The target is a glyoxalase from Lishizhenia, possibly a single domain of it: MTNDEHLLALRTFEADIKANKSEVEEFQHRVLRPVLKHLNEKLLALIAQETHFQLLLKKSLPAKEKELELRNFIKKNKHFKFTSIGLTCALFTTEEFEFYLAHKKDLDKRISQMVEERVVSQF

The starting binder is a nanobody (VHH) of 113 residues: QVQLQESGGGLVQAGGSLRLSCAASGNEFHNFVMGWYRQAPGKEREFVAAIVKPIPTFYADSVKGRFTISRDNAKNTVYLQMNSLKPEDTAVYYCASNITGYWGQGTQVTVSS

Residues are numbered sequentially along each chain, not by an antibody scheme. All structures and binding effects described here are computed, not measured.

The site spans the target's helical residues from N40 to K58 and from A63 to L70, along with Q122 and F123 at the end of its chain. The binder's CDR1 lies against target E41, L44, Q122 and F123, while CDR2 runs from E41 to L57. CDR3 meets A63, K66 and F123, and the framework reaches L57 and K58. Each step makes one or more swaps in the best design so far, called the reference, and is judged against it.

The first step is G101R, in CDR3, where the binder's glycine has no steady contact with the target. The variant is predicted to be affinity-enhancing. R101 rests against target A63, while the binder's T100 gives up A63 and forms a hydrogen bond to target K66. The long arginine side chain probably helps by reaching a surface that glycine cannot. G101R is carried forward as the reference.

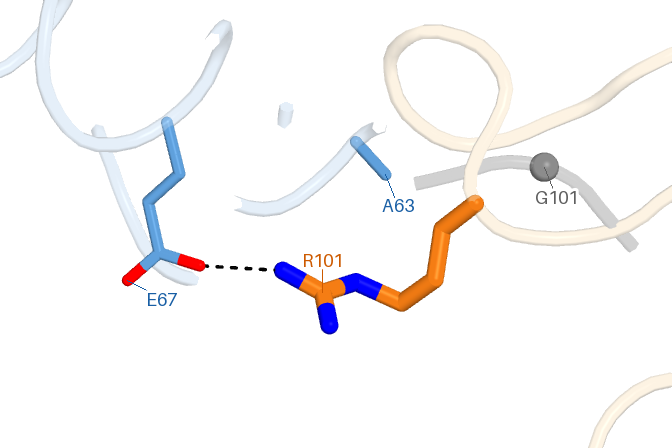
G101R near target A63 and E67, with the old side chain in gray, the new one in orange and target residues in blue. Only one of the repeated predictions is pictured each time, with dashes for its possible hydrogen bonds; a bond that most other predictions lack is treated as absent in the text.

Next comes I55V, which shortens a CDR2 residue that only grazes target A45 in the reference. The predicted grip on the target neither tightens nor loosens. V55 has no steady contact, suggesting that the isoleucine's light touch contributes little. The reference keeps I55.

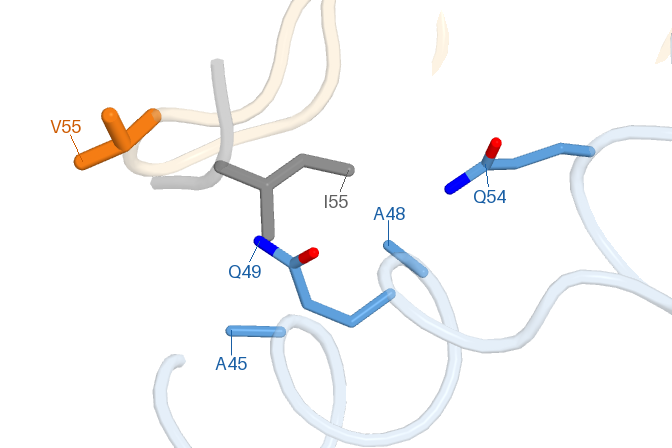
I55V beside target A45, A48, Q49 and Q54.

I99T/R101Q changes two CDR3 residues: I99, which lies against target K66 and F123, and R101, which covers A63. With these swaps installed, the design is expected to be an inferior binder. T99 stays against F123 and hydrogen-bonds to its backbone but loses K66, and Q101 hardly reaches A63. Contacts shift elsewhere too, including a new salt bridge from binder K53 to target E41. Both swaps shorten a side chain and thin its packing, so either could be responsible. Neither is kept.

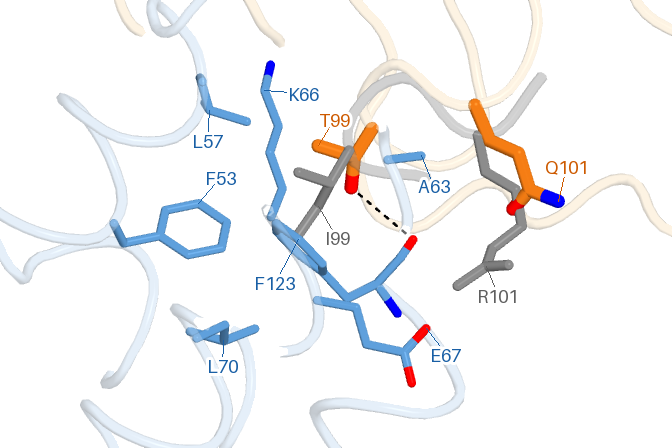
I99T/R101Q with target A63, K66, E67 and F123 among the surrounding residues.

In F32W/T100D, the CDR1 phenylalanine starts out against target E41, L44 and F123, and the CDR3 threonine is hydrogen-bonded to K66. Assessed against the target, the variant shows a predicted loss in affinity. Yet W32 retains those neighbors and adds a hydrogen bond to Q122, while D100 forms a salt bridge with K66. The contacts do not explain the loss, and the pair is set aside.

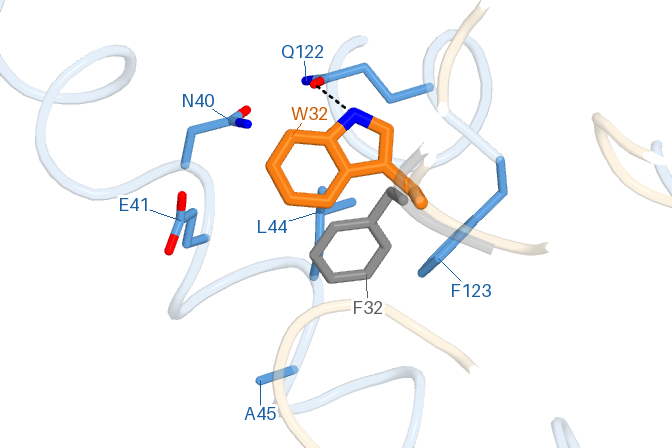
F32W near target E41, L44, Q122 and F123.

I99V trims a single carbon from the binder side chain that meets target K66 and F123. In silico, this should lower affinity. V99 still lies against F123, with a hydrogen bond between their backbones, but no longer reaches K66. The binder's V33 also loses its contact with F123. Since this swap is made alone, it suggests that position 99 needs enough length to reach the hydrocarbon stem of K66. I99 stays.

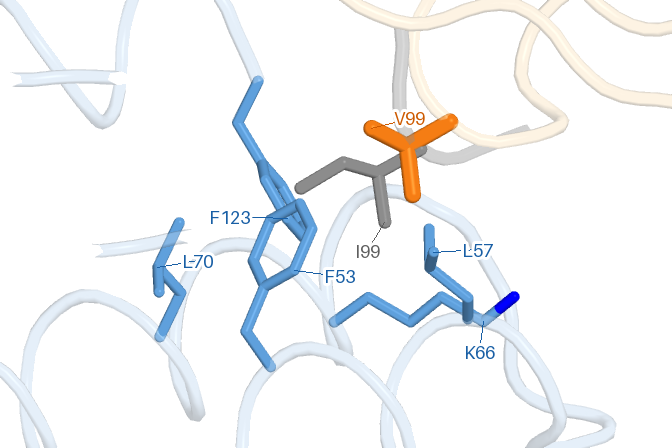
I99V among target F53, L57, K66, L70 and F123.

V33I/A50I enlarges V33 in CDR1, which rests on target F123, and A50 in CDR2, which just brushes L57. The modelled interaction with the target suffers. I33 keeps the same partner, and I50 now packs against L57. Isoleucine is branched close to the backbone and has limited freedom to adjust, so one or both of the new side chains may fit awkwardly. The reference is unchanged.

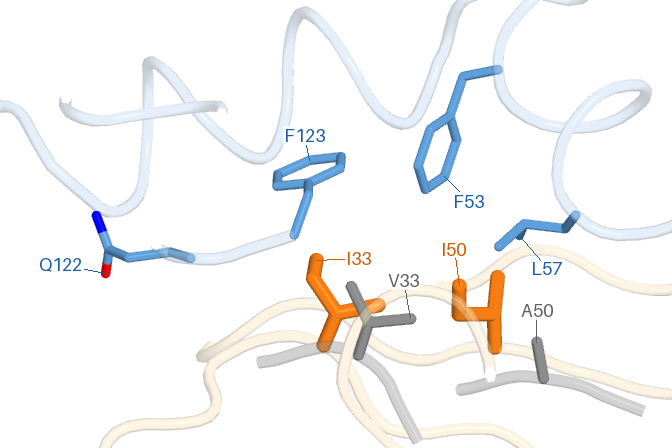
V33I/A50I facing target F53, L57, Q122 and F123.

P54G removes a CDR2 proline that sits at the fringe of target E41 and A45. The variant is predicted to be affinity-preserving. G54 makes no steady contact, while the binder's neighboring K53 gains a salt bridge with E41. Either the proline matters little, or the new bridge offsets its removal. The reference retains P54.

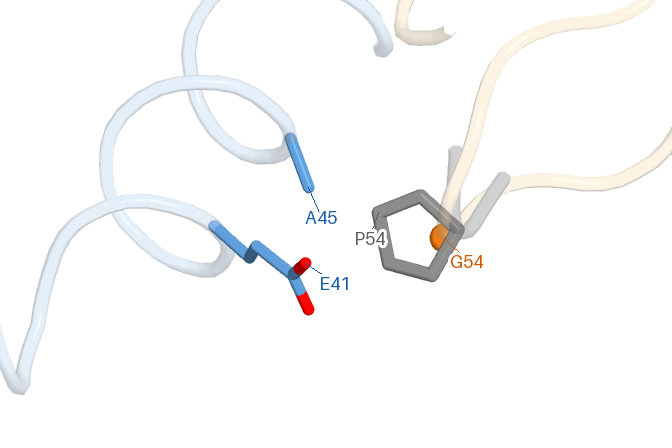
P54G next to target E41 and A45.

A50M/I55H alters two CDR2 residues with only faint contacts, A50 with target L57 and I55 with A45. The predicted grip loosens sharply. The variant cannot be placed on the target with confidence, so there are no reliable new contacts to read. Methionine may crowd the space beside L57, or the polar histidine ring may be unsuited to the surface around A45. Both swaps are dropped.

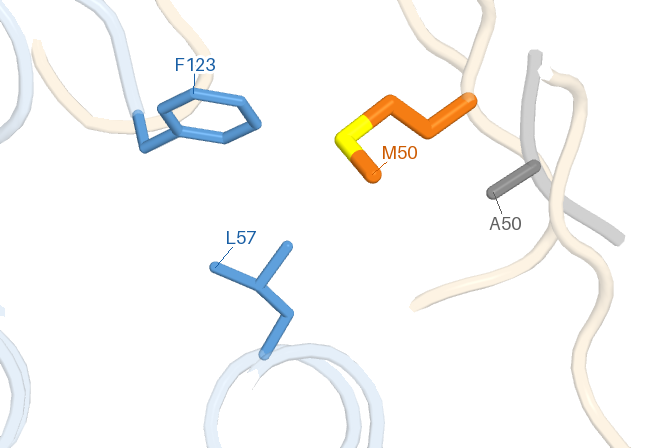
A50M with target L57 and F123.

I55R/I99R puts arginine in place of two binder isoleucines, one skimming target A45 and the other lying against K66 and F123. With both installed, the design is expected to be a far inferior binder. No trustworthy binding arrangement emerges. A positive charge at 99 would plausibly be unwelcome between a lysine and an aromatic ring, although I55R could share the blame. The reference stands.

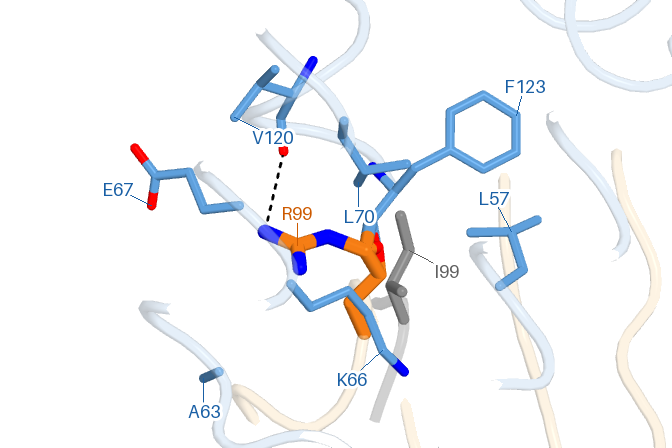
I99R in the neighborhood of target L57, K66, E67, L70 and F123.

P54K/I99E replaces the proline at the edge of target E41 and A45, along with the isoleucine against K66 and F123. The computed result is a large loss in affinity. Again, the binder's position on the target is uncertain. On paper, the new lysine could pair with E41 and the glutamate with K66. However, burying a charge beside F123 would mean stripping away its water, which may cost more than pairing returns. The effect of P54K cannot be separated out, and neither swap is retained.

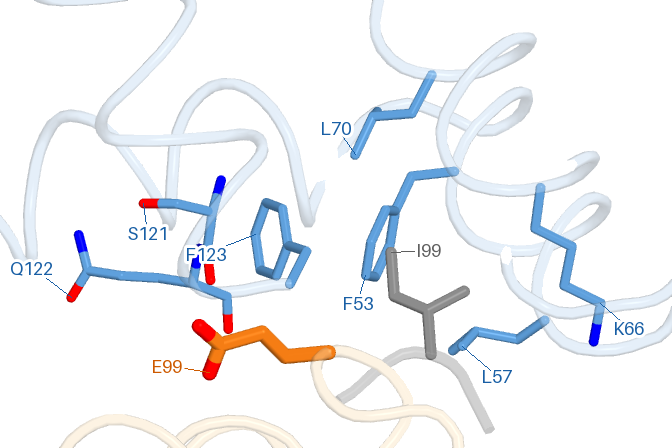
I99E, with the variant laid onto the earlier design's pose, near target F53, L57, K66, L70 and F123.

V33L/I99L brings leucine to two binder positions that both touch target F123, with I99 also touching K66. In silico, the pair should raise affinity. L33 now spans F53, L57 and F123. L99 keeps K66 and F123, adds E67 and makes a backbone hydrogen bond with F123, and the binder's F58 gains contact with F53. Leucine branches farther from the backbone than valine or isoleucine, which may let these side chains fill the hydrophobic surface more comfortably. The credit belongs to the pair, and both swaps join G101R in the new reference.

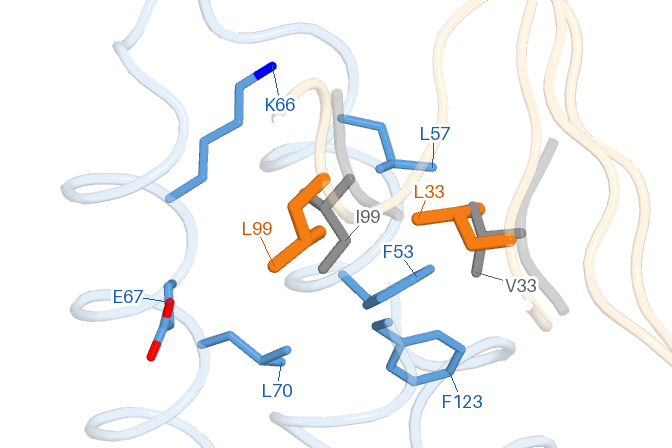
V33L/I99L against target F53, L57, K66, E67, L70 and F123.

F32W is now made alone, at a point where the binder's F32 lies against target E41, L44 and Q122. The interaction is predicted to suffer. W32 keeps the same neighbors and hydrogen-bonds to Q122, so the contacts give no clear reason. The larger ring may fit less well, and it could also account for the earlier F32W/T100D result. F32 remains.

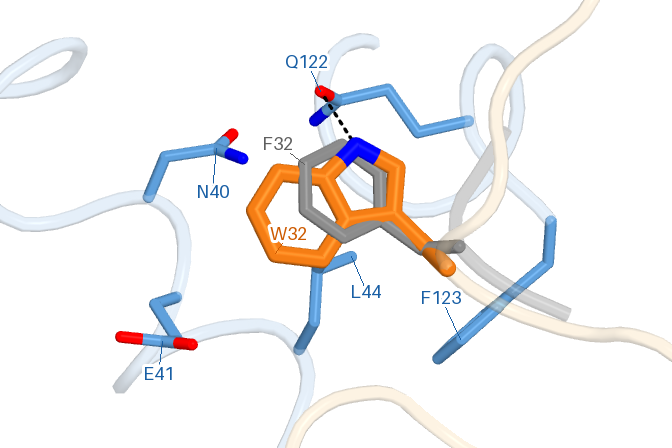
F32W beside target N40, E41, L44, Q122 and F123.

N98K lengthens a CDR3 residue that makes only glancing contact with target F123. The prediction classes this variant as affinity-preserving. K98 forms a hydrogen bond to the backbone of target S121, but the salt bridge that binder R101 makes with target E67 in the current reference disappears. The gain and loss may cancel. N98 is kept.

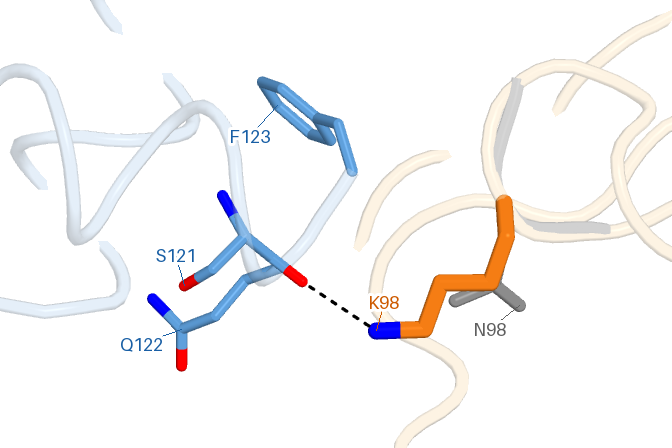
N98K near target S121, Q122 and F123.

F32W/P54T combines swaps at F32, which contacts target E41, L44 and Q122, and at P54, which now rests on E41. The modelled grip loosens. W32 again adds its hydrogen bond to Q122, while T54 has no steady contact. Because F32W is unfavorable alone, this says little about threonine at 54. The reference carries on without either swap.

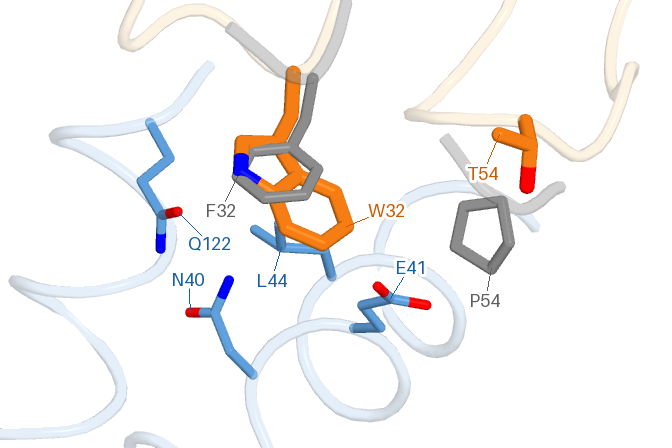
F32W/P54T with target N40, E41, L44 and Q122.

L99F places an aromatic ring where the binder's leucine meets target K66, E67 and F123 and bonds to the F123 backbone. With it installed, the design is expected to be an inferior binder. F99 preserves that bond and the packing with K66 and F123, and it extends to F53, L56, L57 and L70. However, it loses E67, and binder R101 comes away from target A63. The ring may be bulky enough to displace CDR3, so touching more of the target need not mean fitting it better. L99 stays.

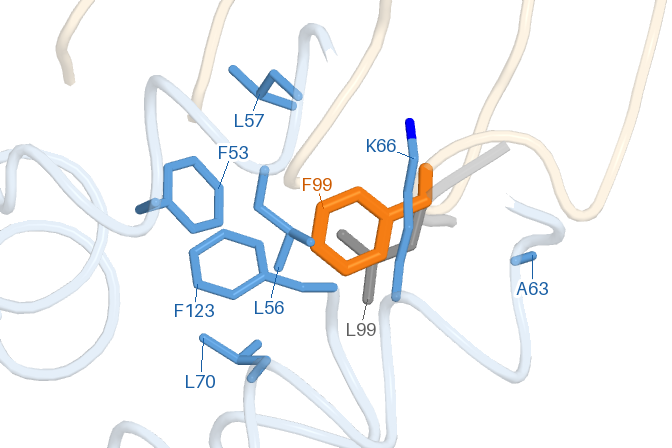
L99F among target F53, L56, L57, K66, L70 and F123.

F32W/F58Y changes F32, against target E41, L44 and Q122, and the CDR2 residue F58, against A48, F53, Q54 and L57. Assessed against the target, the variant gives a predicted loss in affinity. W32 bonds to Q122 as before. Y58 hydrogen-bonds to the A48 backbone and keeps Q54 and L57, but gives up packing with A48 and F53. F32W may be enough to explain the loss, which leaves the tyrosine's own effect unknown. Neither swap is adopted.

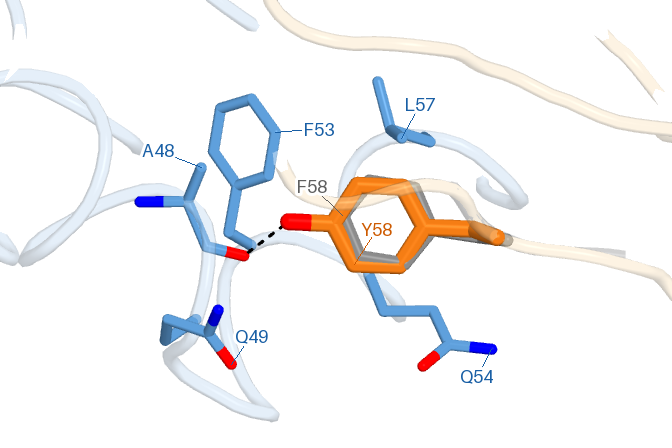
F58Y facing target A48, Q49, F53, Q54 and L57.

H30L swaps a CDR1 histidine that lightly brushes target Q122. In silico, it should not appreciably alter affinity. L30 settles against Q122, but a nonpolar contact with a polar residue at the rim probably offers little. The reference keeps H30.

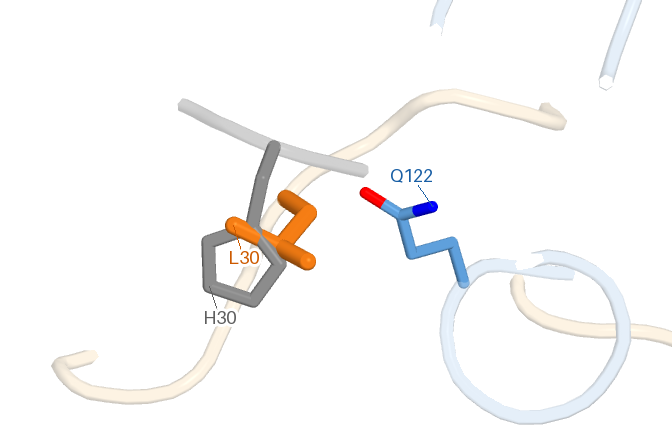
H30L beside target Q122.

The best design overall is V33L/I99L/G101R. It is predicted to bind far better than the starting nanobody, with moderate confidence in the modelled interface.

Its sequence is: QVQLQESGGGLVQAGGSLRLSCAASGNEFHNFLMGWYRQAPGKEREFVAAIVKPIPTFYADSVKGRFTISRDNAKNTVYLQMNSLKPEDTAVYYCASNLTRYWGQGTQVTVSS

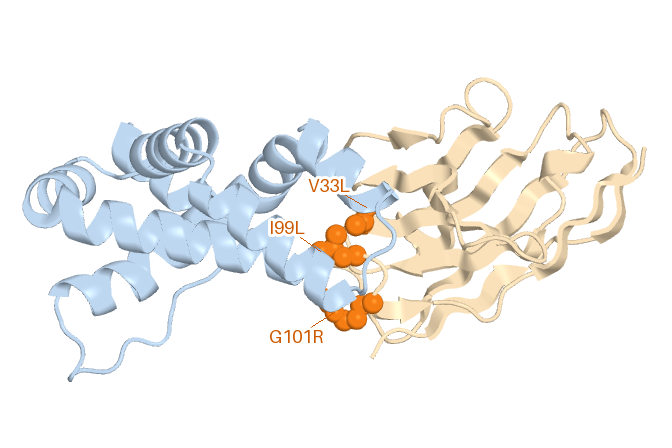
The whole final complex, with the target in pale blue, the binder in pale orange and the side chains that differ from the start as orange spheres.

For this target, the predictions favor well-fitted hydrophobic side chains around its F53, L57 and F123. Leucines at binder positions 33 and 99 serve this purpose together, with L99 also reaching K66 and E67 and bonding to the F123 backbone. At 101 they favor arginine, which covers target A63 and can pair with E67. The binder's F32 suits the patch of E41, L44 and Q122, and F58 spans A48, F53, Q54 and L57. Further contacts come from V52 and P56 around target A48, and from framework Y37 and F47 at L57, although no step tests these.

At position 99, the predictions argue against both the shorter valine and the bulkier phenylalanine. Polar or charged residues there, and larger residues at 50, also warrant caution, though they appear only in paired swaps. Tryptophan at 32 is disfavored despite its extra hydrogen bond. Positions 30, 54, 55 and 98 each tolerate the single swap tried, without a predicted gain. Overall, the predictions favor matching side-chain size and shape to the hydrophobic center over simply adding bulk or hydrogen bonds.